Researcher: The target is a 4Fe-4S ferredoxin-type domain-containing protein from Actinomycetota, with this sequence: MRVFAVTGDCAGCGACLRTCPERAIRPAPRGSPAPLVVLEDRCTGCAECAEVCPVVACVQVEEGEERD
The starting binder, a nanobody and the first current lead, reads: QVQLQESGGGLVQPGGSLRLSCAASGDISELLLEGWYRQSPGKQRELVATIFWNDRRYHVYSVKGRFTISRENAKNAWYLQMNSLKPEDTGVYYCHAIDDDLRESWGQGTQVTVSS
Every structure discussed here is computed, and so is the direction of every binding change; no measurement has confirmed any of them.

Researcher: Trial 1 makes four changes to the starting binder, Glu30Ser/Leu32Phe/Trp53Tyr/Glu104Tyr. Tell me if they compromise binding.

Modeller: Yes, binding is predicted to be weaker, and the starting binder stays the current lead. There, Trp53 in CDR2 lies against target Arg30, and Glu104 in CDR3 forms a salt bridge with target Arg18. Leu32 in CDR1 only grazes target Leu36, and Glu30 has no steady contact. The variant can't be placed reliably, so its new contacts are unreadable. Tyrosine can't replace Glu104's negative charge, which may be part of the cost.

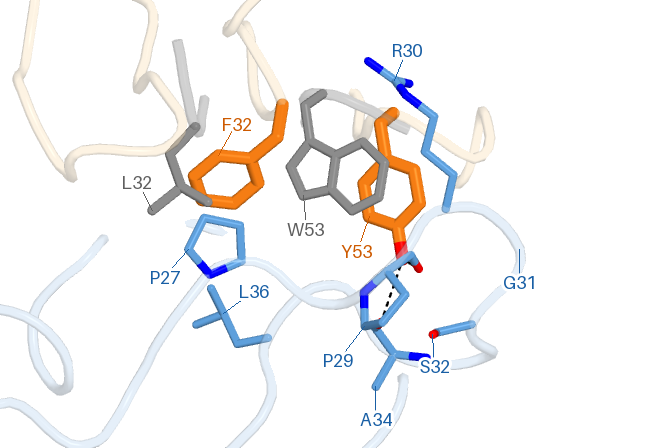
Trp53Tyr and Leu32Phe, old side chains gray and new ones orange, near target residues Pro27, Arg30 and Leu36 in blue. In every panel, a dashed line is a polar contact in that particular model; a bond that most other predictions lack is treated as absent in the text.

Researcher: Trial 2 is Leu32Phe/Leu33Thr/Phe52Leu/Ile98Trp. What does it do to the binder's affinity for the target?

Modeller: It raises it, by prediction, and all four changes carry forward into a new current lead. In CDR1, Phe32 now packs on target Pro35 and Leu36, while Thr33 keeps Leu33's contact with target Gly12 and adds a hydrogen bond to its backbone. Leu52 in CDR2 covers less than Phe52 did, keeping target Ala11 and Pro35. In CDR3, Ile98 made only glancing contact; Trp98 packs on target Gly14, Leu17 and Arg18 and hydrogen-bonds to the backbone of Cys13. The larger aromatic surfaces at 32 and 98 probably help, but the four aren't separated.

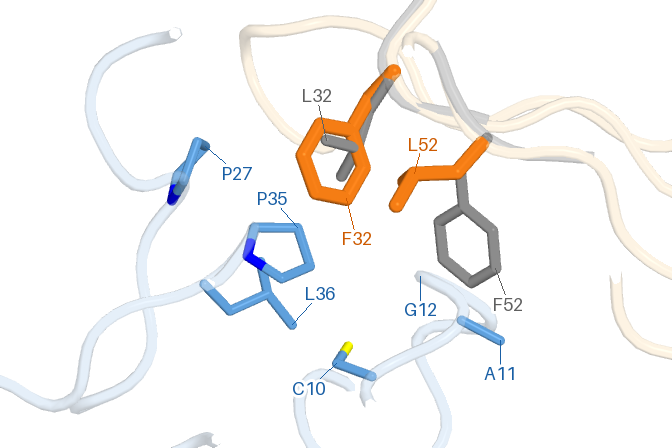
Phe52Leu and Leu32Phe beside target residues Ala11, Pro35 and Leu36.

Researcher: Trial 3 changes two CDR3 residues, Trp98Leu/Asp100Glu. State whether this is favourable or unfavourable for binding.

Modeller: Unfavourable, according to the model; the current lead stands. Leu98 merely grazes the surface that Trp98 covered, and the hydrogen bond to target Cys13 goes with the indole. Asp100 had a salt bridge with target Arg30. Glu100 has the same charge but doesn't keep the bridge in the model, perhaps because its side chain is longer. Either loss could matter.

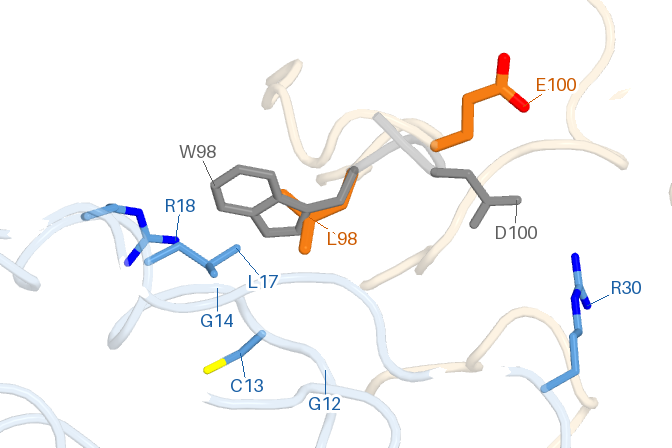
Trp98Leu and Asp100Glu near target residues Cys13, Leu17 and Arg30.

Researcher: Trial 4 is Leu52Phe/Tyr58Asp, both in CDR2. Tell me if it compromises binding.

Modeller: Yes, badly, by prediction, and neither change is kept. In the current lead, Leu52 packs on target Ala11 and Pro35, and Tyr58 on target Ala11, Pro54 and Val55. The variant has no dependable placement. Aspartate is small and charged, a poor substitute for tyrosine against those nonpolar residues, though Leu52Phe may contribute too.

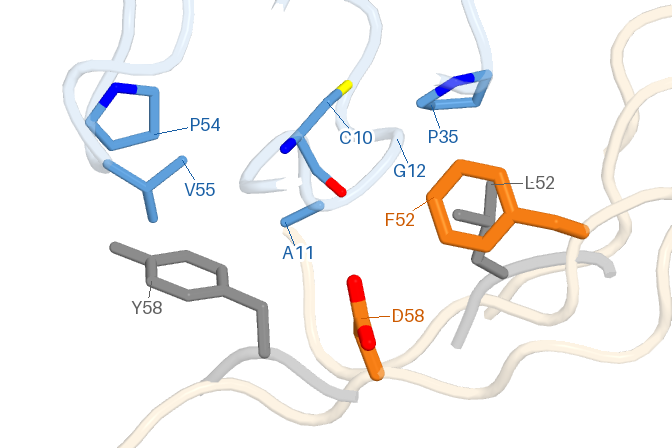
Leu52Phe and Tyr58Asp near target residues Ala11, Pro35, Pro54 and Val55.

Researcher: Trial 5 is Thr50Asp/Tyr58Phe, again in CDR2. What does it do to affinity?

Modeller: It lowers it sharply in the predictions, so the current lead is unchanged. Thr50 rests on target Cys13, and Tyr58 on target Ala11, Pro54 and Val55. The model loses its grip on the variant's position. Phe58 gives up only a hydroxyl, whereas Asp50 brings a negative charge to a close-packed spot; the charge is the likelier problem, but the pair was tried together.

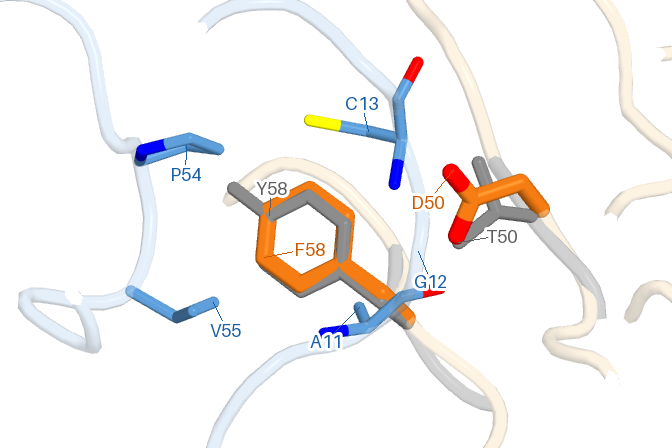
Tyr58Phe and Thr50Asp near target residues Ala11, Cys13 and Val55.

Researcher: Trial 6 is Phe32Tyr/Arg56Leu, one change in CDR1 and one in CDR2. State whether it is favourable or unfavourable.

Modeller: Unfavourable, the model predicts; the current lead remains. Tyr32 does well on paper: it packs on target Pro27 and Pro35 and hydrogen-bonds to the backbone of Pro35, though it leaves Leu36. Arg56 had packed on target Asp9 and hydrogen-bonded to its backbone; Leu56 touches nothing steadily. Leucine's side chain can't hydrogen-bond, which probably accounts for some of the loss.

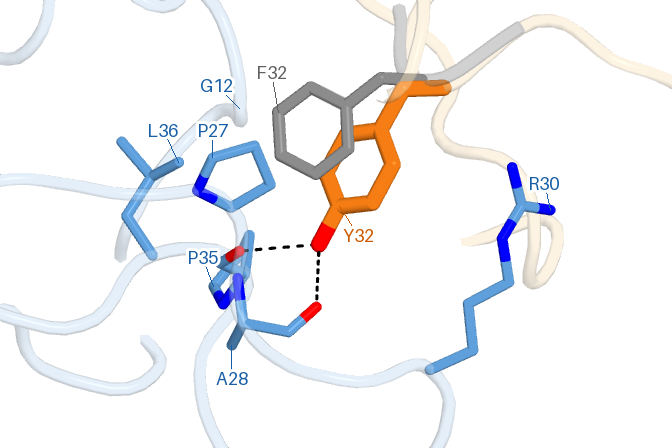
Phe32Tyr near target residues Pro27, Pro35 and Leu36.

Researcher: Trial 7 is Trp53Thr/Arg56Tyr in CDR2. Tell me if it compromises binding.

Modeller: Yes, and the predicted loss is large, so nothing carries forward. Trp53 packed on target Arg30; Thr53 has no steady contact, plausibly because it is so much smaller. Tyr56 only brushes target Asp9, Cys10 and Ala11, without Arg56's hydrogen bond. Elsewhere, Phe32 leaves target Pro35. The two changes can't be told apart.

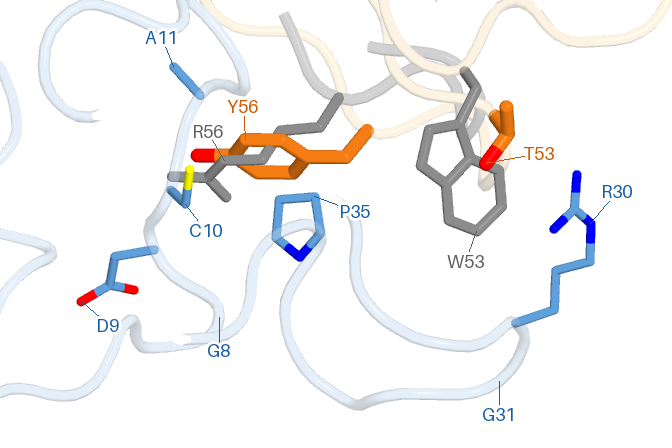
Arg56Tyr and Trp53Thr near target residues Asp9, Cys10, Ala11 and Arg30.

Researcher: Trial 8 is Tyr58Met/Glu104Leu, in CDR2 and CDR3. What does it do to affinity?

Modeller: It is expected to lower it a great deal, leaving the current lead in place. Tyr58 packs on target Ala11, Pro54 and Val55, and Glu104 holds its salt bridge with target Arg18. The variant's pose is too uncertain to read. Leucine has no charge to offer Arg18, a probable cost; methionine's share is unknown.

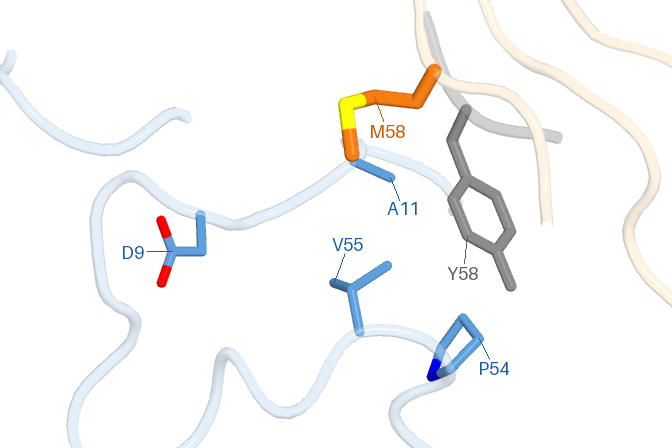
Tyr58Met near target residues Ala11, Pro54 and Val55.

Researcher: Trial 9 is Phe32Leu/Arg56Met. State whether it is favourable or unfavourable.

Modeller: Strongly unfavourable, as predicted, and both changes are dropped. Phe32 packs on target Pro35 and Leu36, and Arg56 hydrogen-bonds to the backbone of target Asp9. No trustworthy arrangement comes back for the variant. Leu32 has less surface and Met56 no charge, so either could weaken the fit.

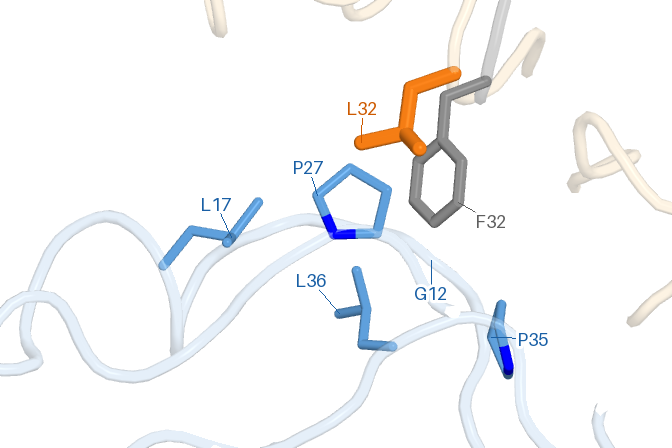
Phe32Leu near target residues Pro35 and Leu36.

Researcher: Trial 10 is Trp53Tyr/Trp98Ile/Asp100Glu/Glu104Ile. Tell me if it compromises binding.

Modeller: Yes, it is predicted to bind less well than the current lead, which stays. Tyr53 shifts from target Arg30 to Pro35. Ile98 skims what Trp98 covered, Glu100 loses the salt bridge with target Arg30, and Ile104 still packs on target Arg18 but without a salt bridge. Lost aromatic surface and lost charge pairing both fit the result; their shares can't be divided.

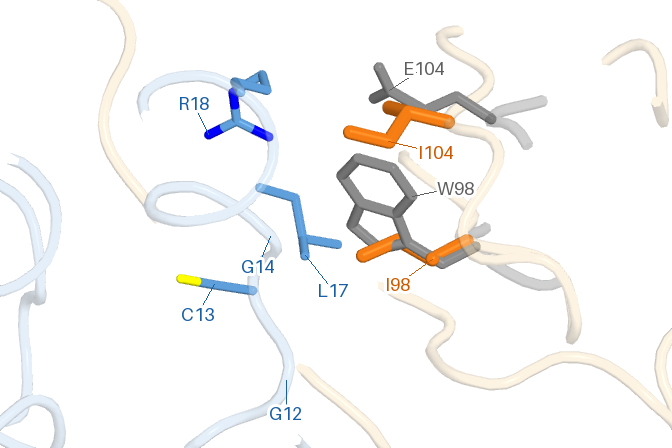
Trp98Ile and Glu104Ile near target residues Cys13, Gly14, Leu17 and Arg18.

Researcher: Trial 11 is Leu31Glu/Glu104Tyr, in CDR1 and CDR3. What does it do to affinity?

Modeller: It lowers it heavily, by prediction; the current lead holds. Leu31 barely met target Arg30, and Glu31 has no steady contact despite its opposite charge. Tyr104 still packs on target Arg18, but the salt bridge is gone, and contact alone may not make up for it. Tyr37, in the framework, also loses its hydrogen bond to Arg18.

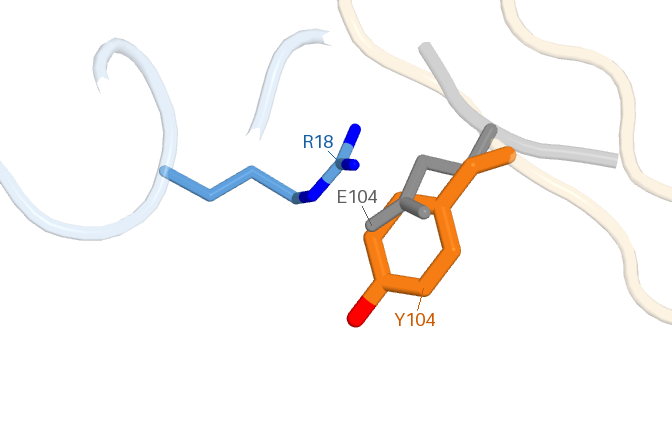
Glu104Tyr beside target residue Arg18.

Researcher: Trial 12 is Phe32Met/Arg56Gly. State whether it is favourable or unfavourable.

Modeller: Unfavourable in the predictions, with no change to the current lead. Met32 keeps target Leu36 but loses Pro35. Gly56 has no side chain, so Arg56's packing and hydrogen bond at target Asp9 vanish. That is a likely cost, though Phe32Met can't be cleared.

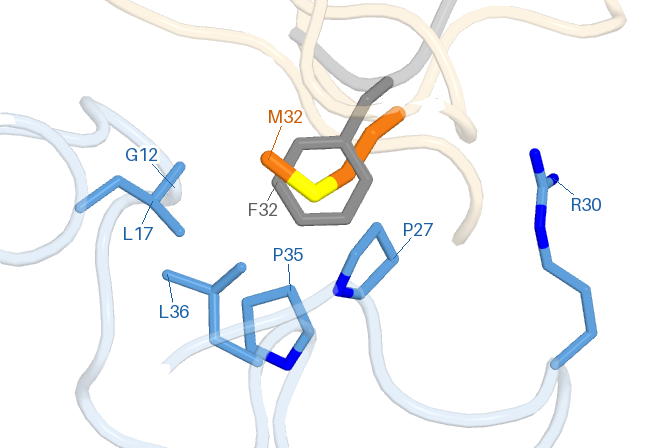
Phe32Met near target residues Pro35 and Leu36.

Researcher: Trial 13 is Trp98Leu/Glu104Val, both in CDR3. Tell me if it compromises binding.

Modeller: Yes, severely, the model suggests, and the current lead stays. Leu98 again only grazes target Gly12, Cys13 and Gly14, without Trp98's hydrogen bond. Val104 barely reaches target Arg18 and can't pair with its charge. Both losses probably hurt.

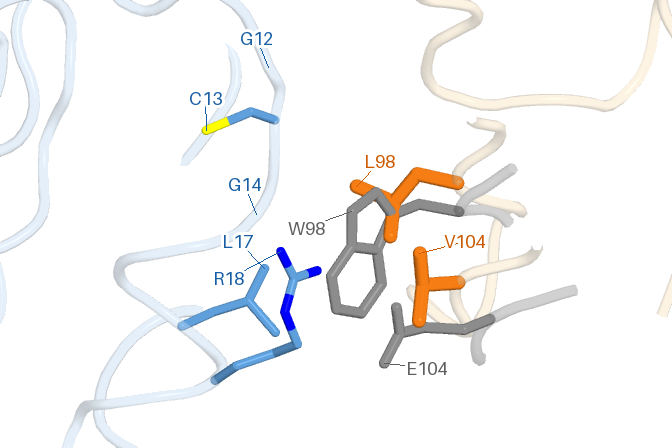
Trp98Leu and Glu104Val near target residues Cys13, Gly14, Leu17 and Arg18.

Researcher: Trial 14 is Trp53Tyr/Tyr58Arg in CDR2. What does it do to affinity?

Modeller: It is predicted to raise it, and both changes join the current lead. Tyr53 still packs on target Arg30 and adds a hydrogen bond to the backbone of Gly31. Arg58 gives up target Pro54 and Val55 but keeps Ala11 and hydrogen-bonds to the backbone of Gly8. The added polar contacts probably outweigh the lost packing; which change matters more is unclear.

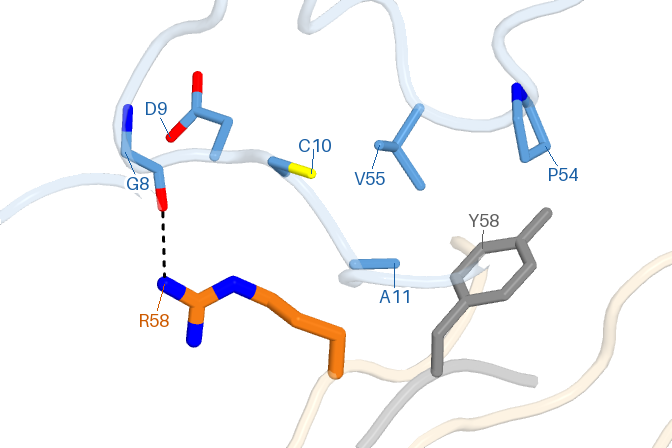
Tyr58Arg near target residues Gly8, Ala11, Pro54 and Val55.

Researcher: Trial 15 is Asn54Asp/Glu104Gln, in CDR2 and CDR3. State whether it is favourable or unfavourable.

Modeller: Favourable, by prediction, and both changes carry forward. Gln104 loses the salt bridge with target Arg18 but still packs on it and hydrogen-bonds to it. Position 54 has no steady contact before or after. The contacts don't really explain the gain, beyond showing that a polar, uncharged side chain can serve at 104.

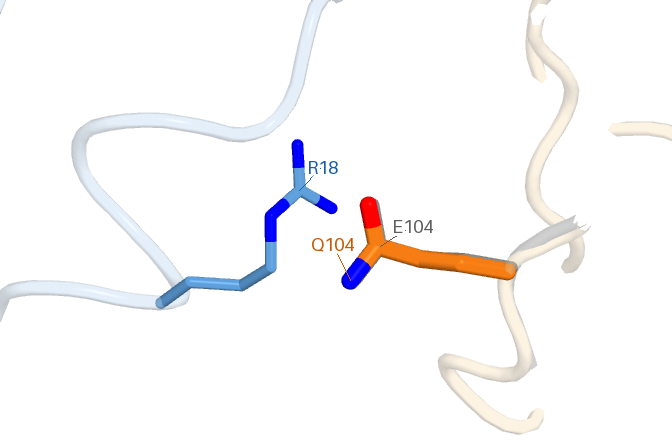
Glu104Gln beside target residue Arg18.

Researcher: Trial 16 is Leu52Phe/Arg56Lys/Arg58Gly/Trp98Arg. Tell me if it compromises binding.

Modeller: Yes, drastically, in the model's view; the current lead is kept. There, Arg56 hydrogen-bonds to the backbone of target Pro33, Arg58 to those of Gly8 and Cys10, and Trp98 to those of Gly12 and Cys13, while Leu52 packs on Pro35. The variant settles in no reliable position. Swapping Trp98's broad aromatic surface for a charge is a likely cost, but four changes came at once.

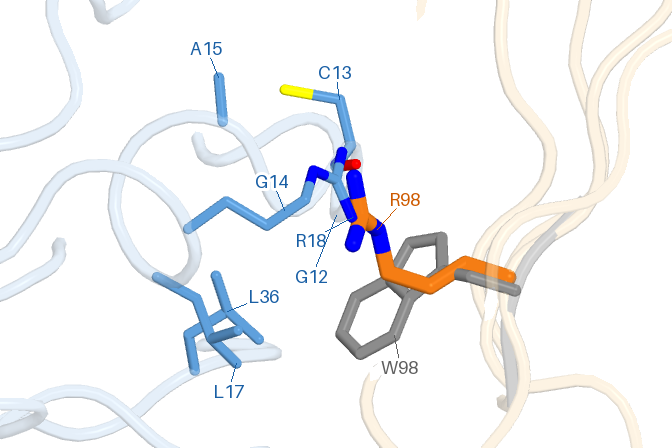
Trp98Arg near target residues Gly12, Cys13, Leu17 and Leu36.

Researcher: Trial 17 is Arg56Phe/Arg58Phe in CDR2. What does it do to affinity?

Modeller: It lowers it greatly, by prediction, and neither change is kept. Phe56 finds no steady contact. Phe58 packs on target Ala11 and Val55, but the hydrogen bonds from both arginines to the target backbone are gone. Phenylalanine's side chain can't make them, which probably explains much of the drop.

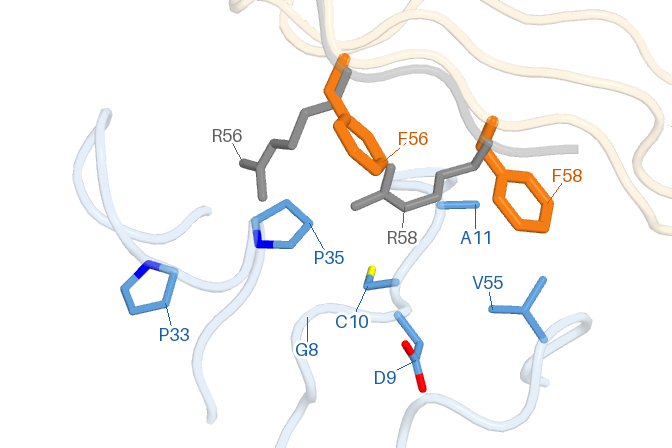
Arg58Phe and Arg56Phe near target residues Gly8, Cys10, Ala11 and Pro33.

Researcher: Which design ends up best?

Modeller: The lead from trial 15, predicted to bind far better than the starting binder. It carries Leu32Phe/Leu33Thr/Phe52Leu/Trp53Tyr/Asn54Asp/Tyr58Arg/Ile98Trp/Glu104Gln: QVQLQESGGGLVQPGGSLRLSCAASGDISELFTEGWYRQSPGKQRELVATILYDDRRRHVYSVKGRFTISRENAKNAWYLQMNSLKPEDTGVYYCHAWDDDLRQSWGQGTQVTVSS

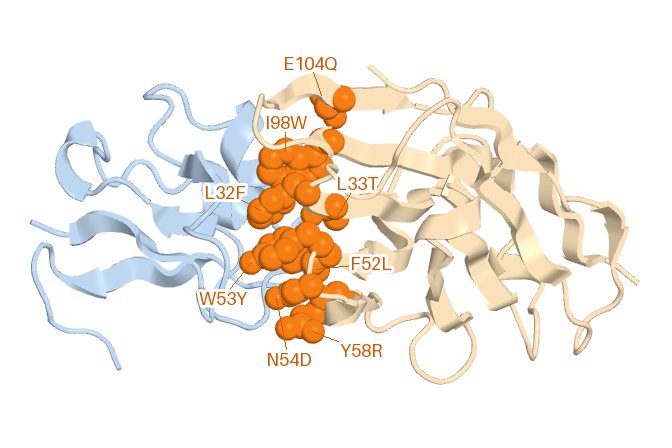
The whole final complex, target pale blue and binder pale orange, with side chains that differ from the start as orange spheres.

Researcher: What does this target want from a binder?

Modeller: The predictions favor broad aromatic surface at two binder positions. Trp98 covers target Gly12 to Gly14, Leu17, Pro27 and Leu36, and every replacement tried there ranks lower. Phe32 packs on target Pro27, Pro35 and Leu36; its replacements also rank lower, but always alongside a change at Arg56.

They also favor side chains that hydrogen-bond to the target's exposed backbone: Thr33 at Gly12, Thr50 at Ala11, Arg56 at Pro33, and Arg58 at Gly8 and Cys10. No substitute for Arg56 does well, though none was tried alone. Position 58 accepts tyrosine, but arginine looks better.

The target's two arginines want partners. Asp100 pairs with Arg30, where Tyr53 also packs, and Gln104 or glutamate suits Arg18. Leucine, isoleucine, valine and tyrosine at 104 all come in losing sets.

What to avoid, then, is shrinking Trp98 or giving it a charge, removing the polar groups at 56 and 104, and, more tentatively, placing an acid at 50 or 58. Leu52 is best left alone in this lead: returning it to phenylalanine appears only in failing combinations, even though the starting binder carried Phe52. Since nearly every trial mixed changes, these are leanings to test one at a time.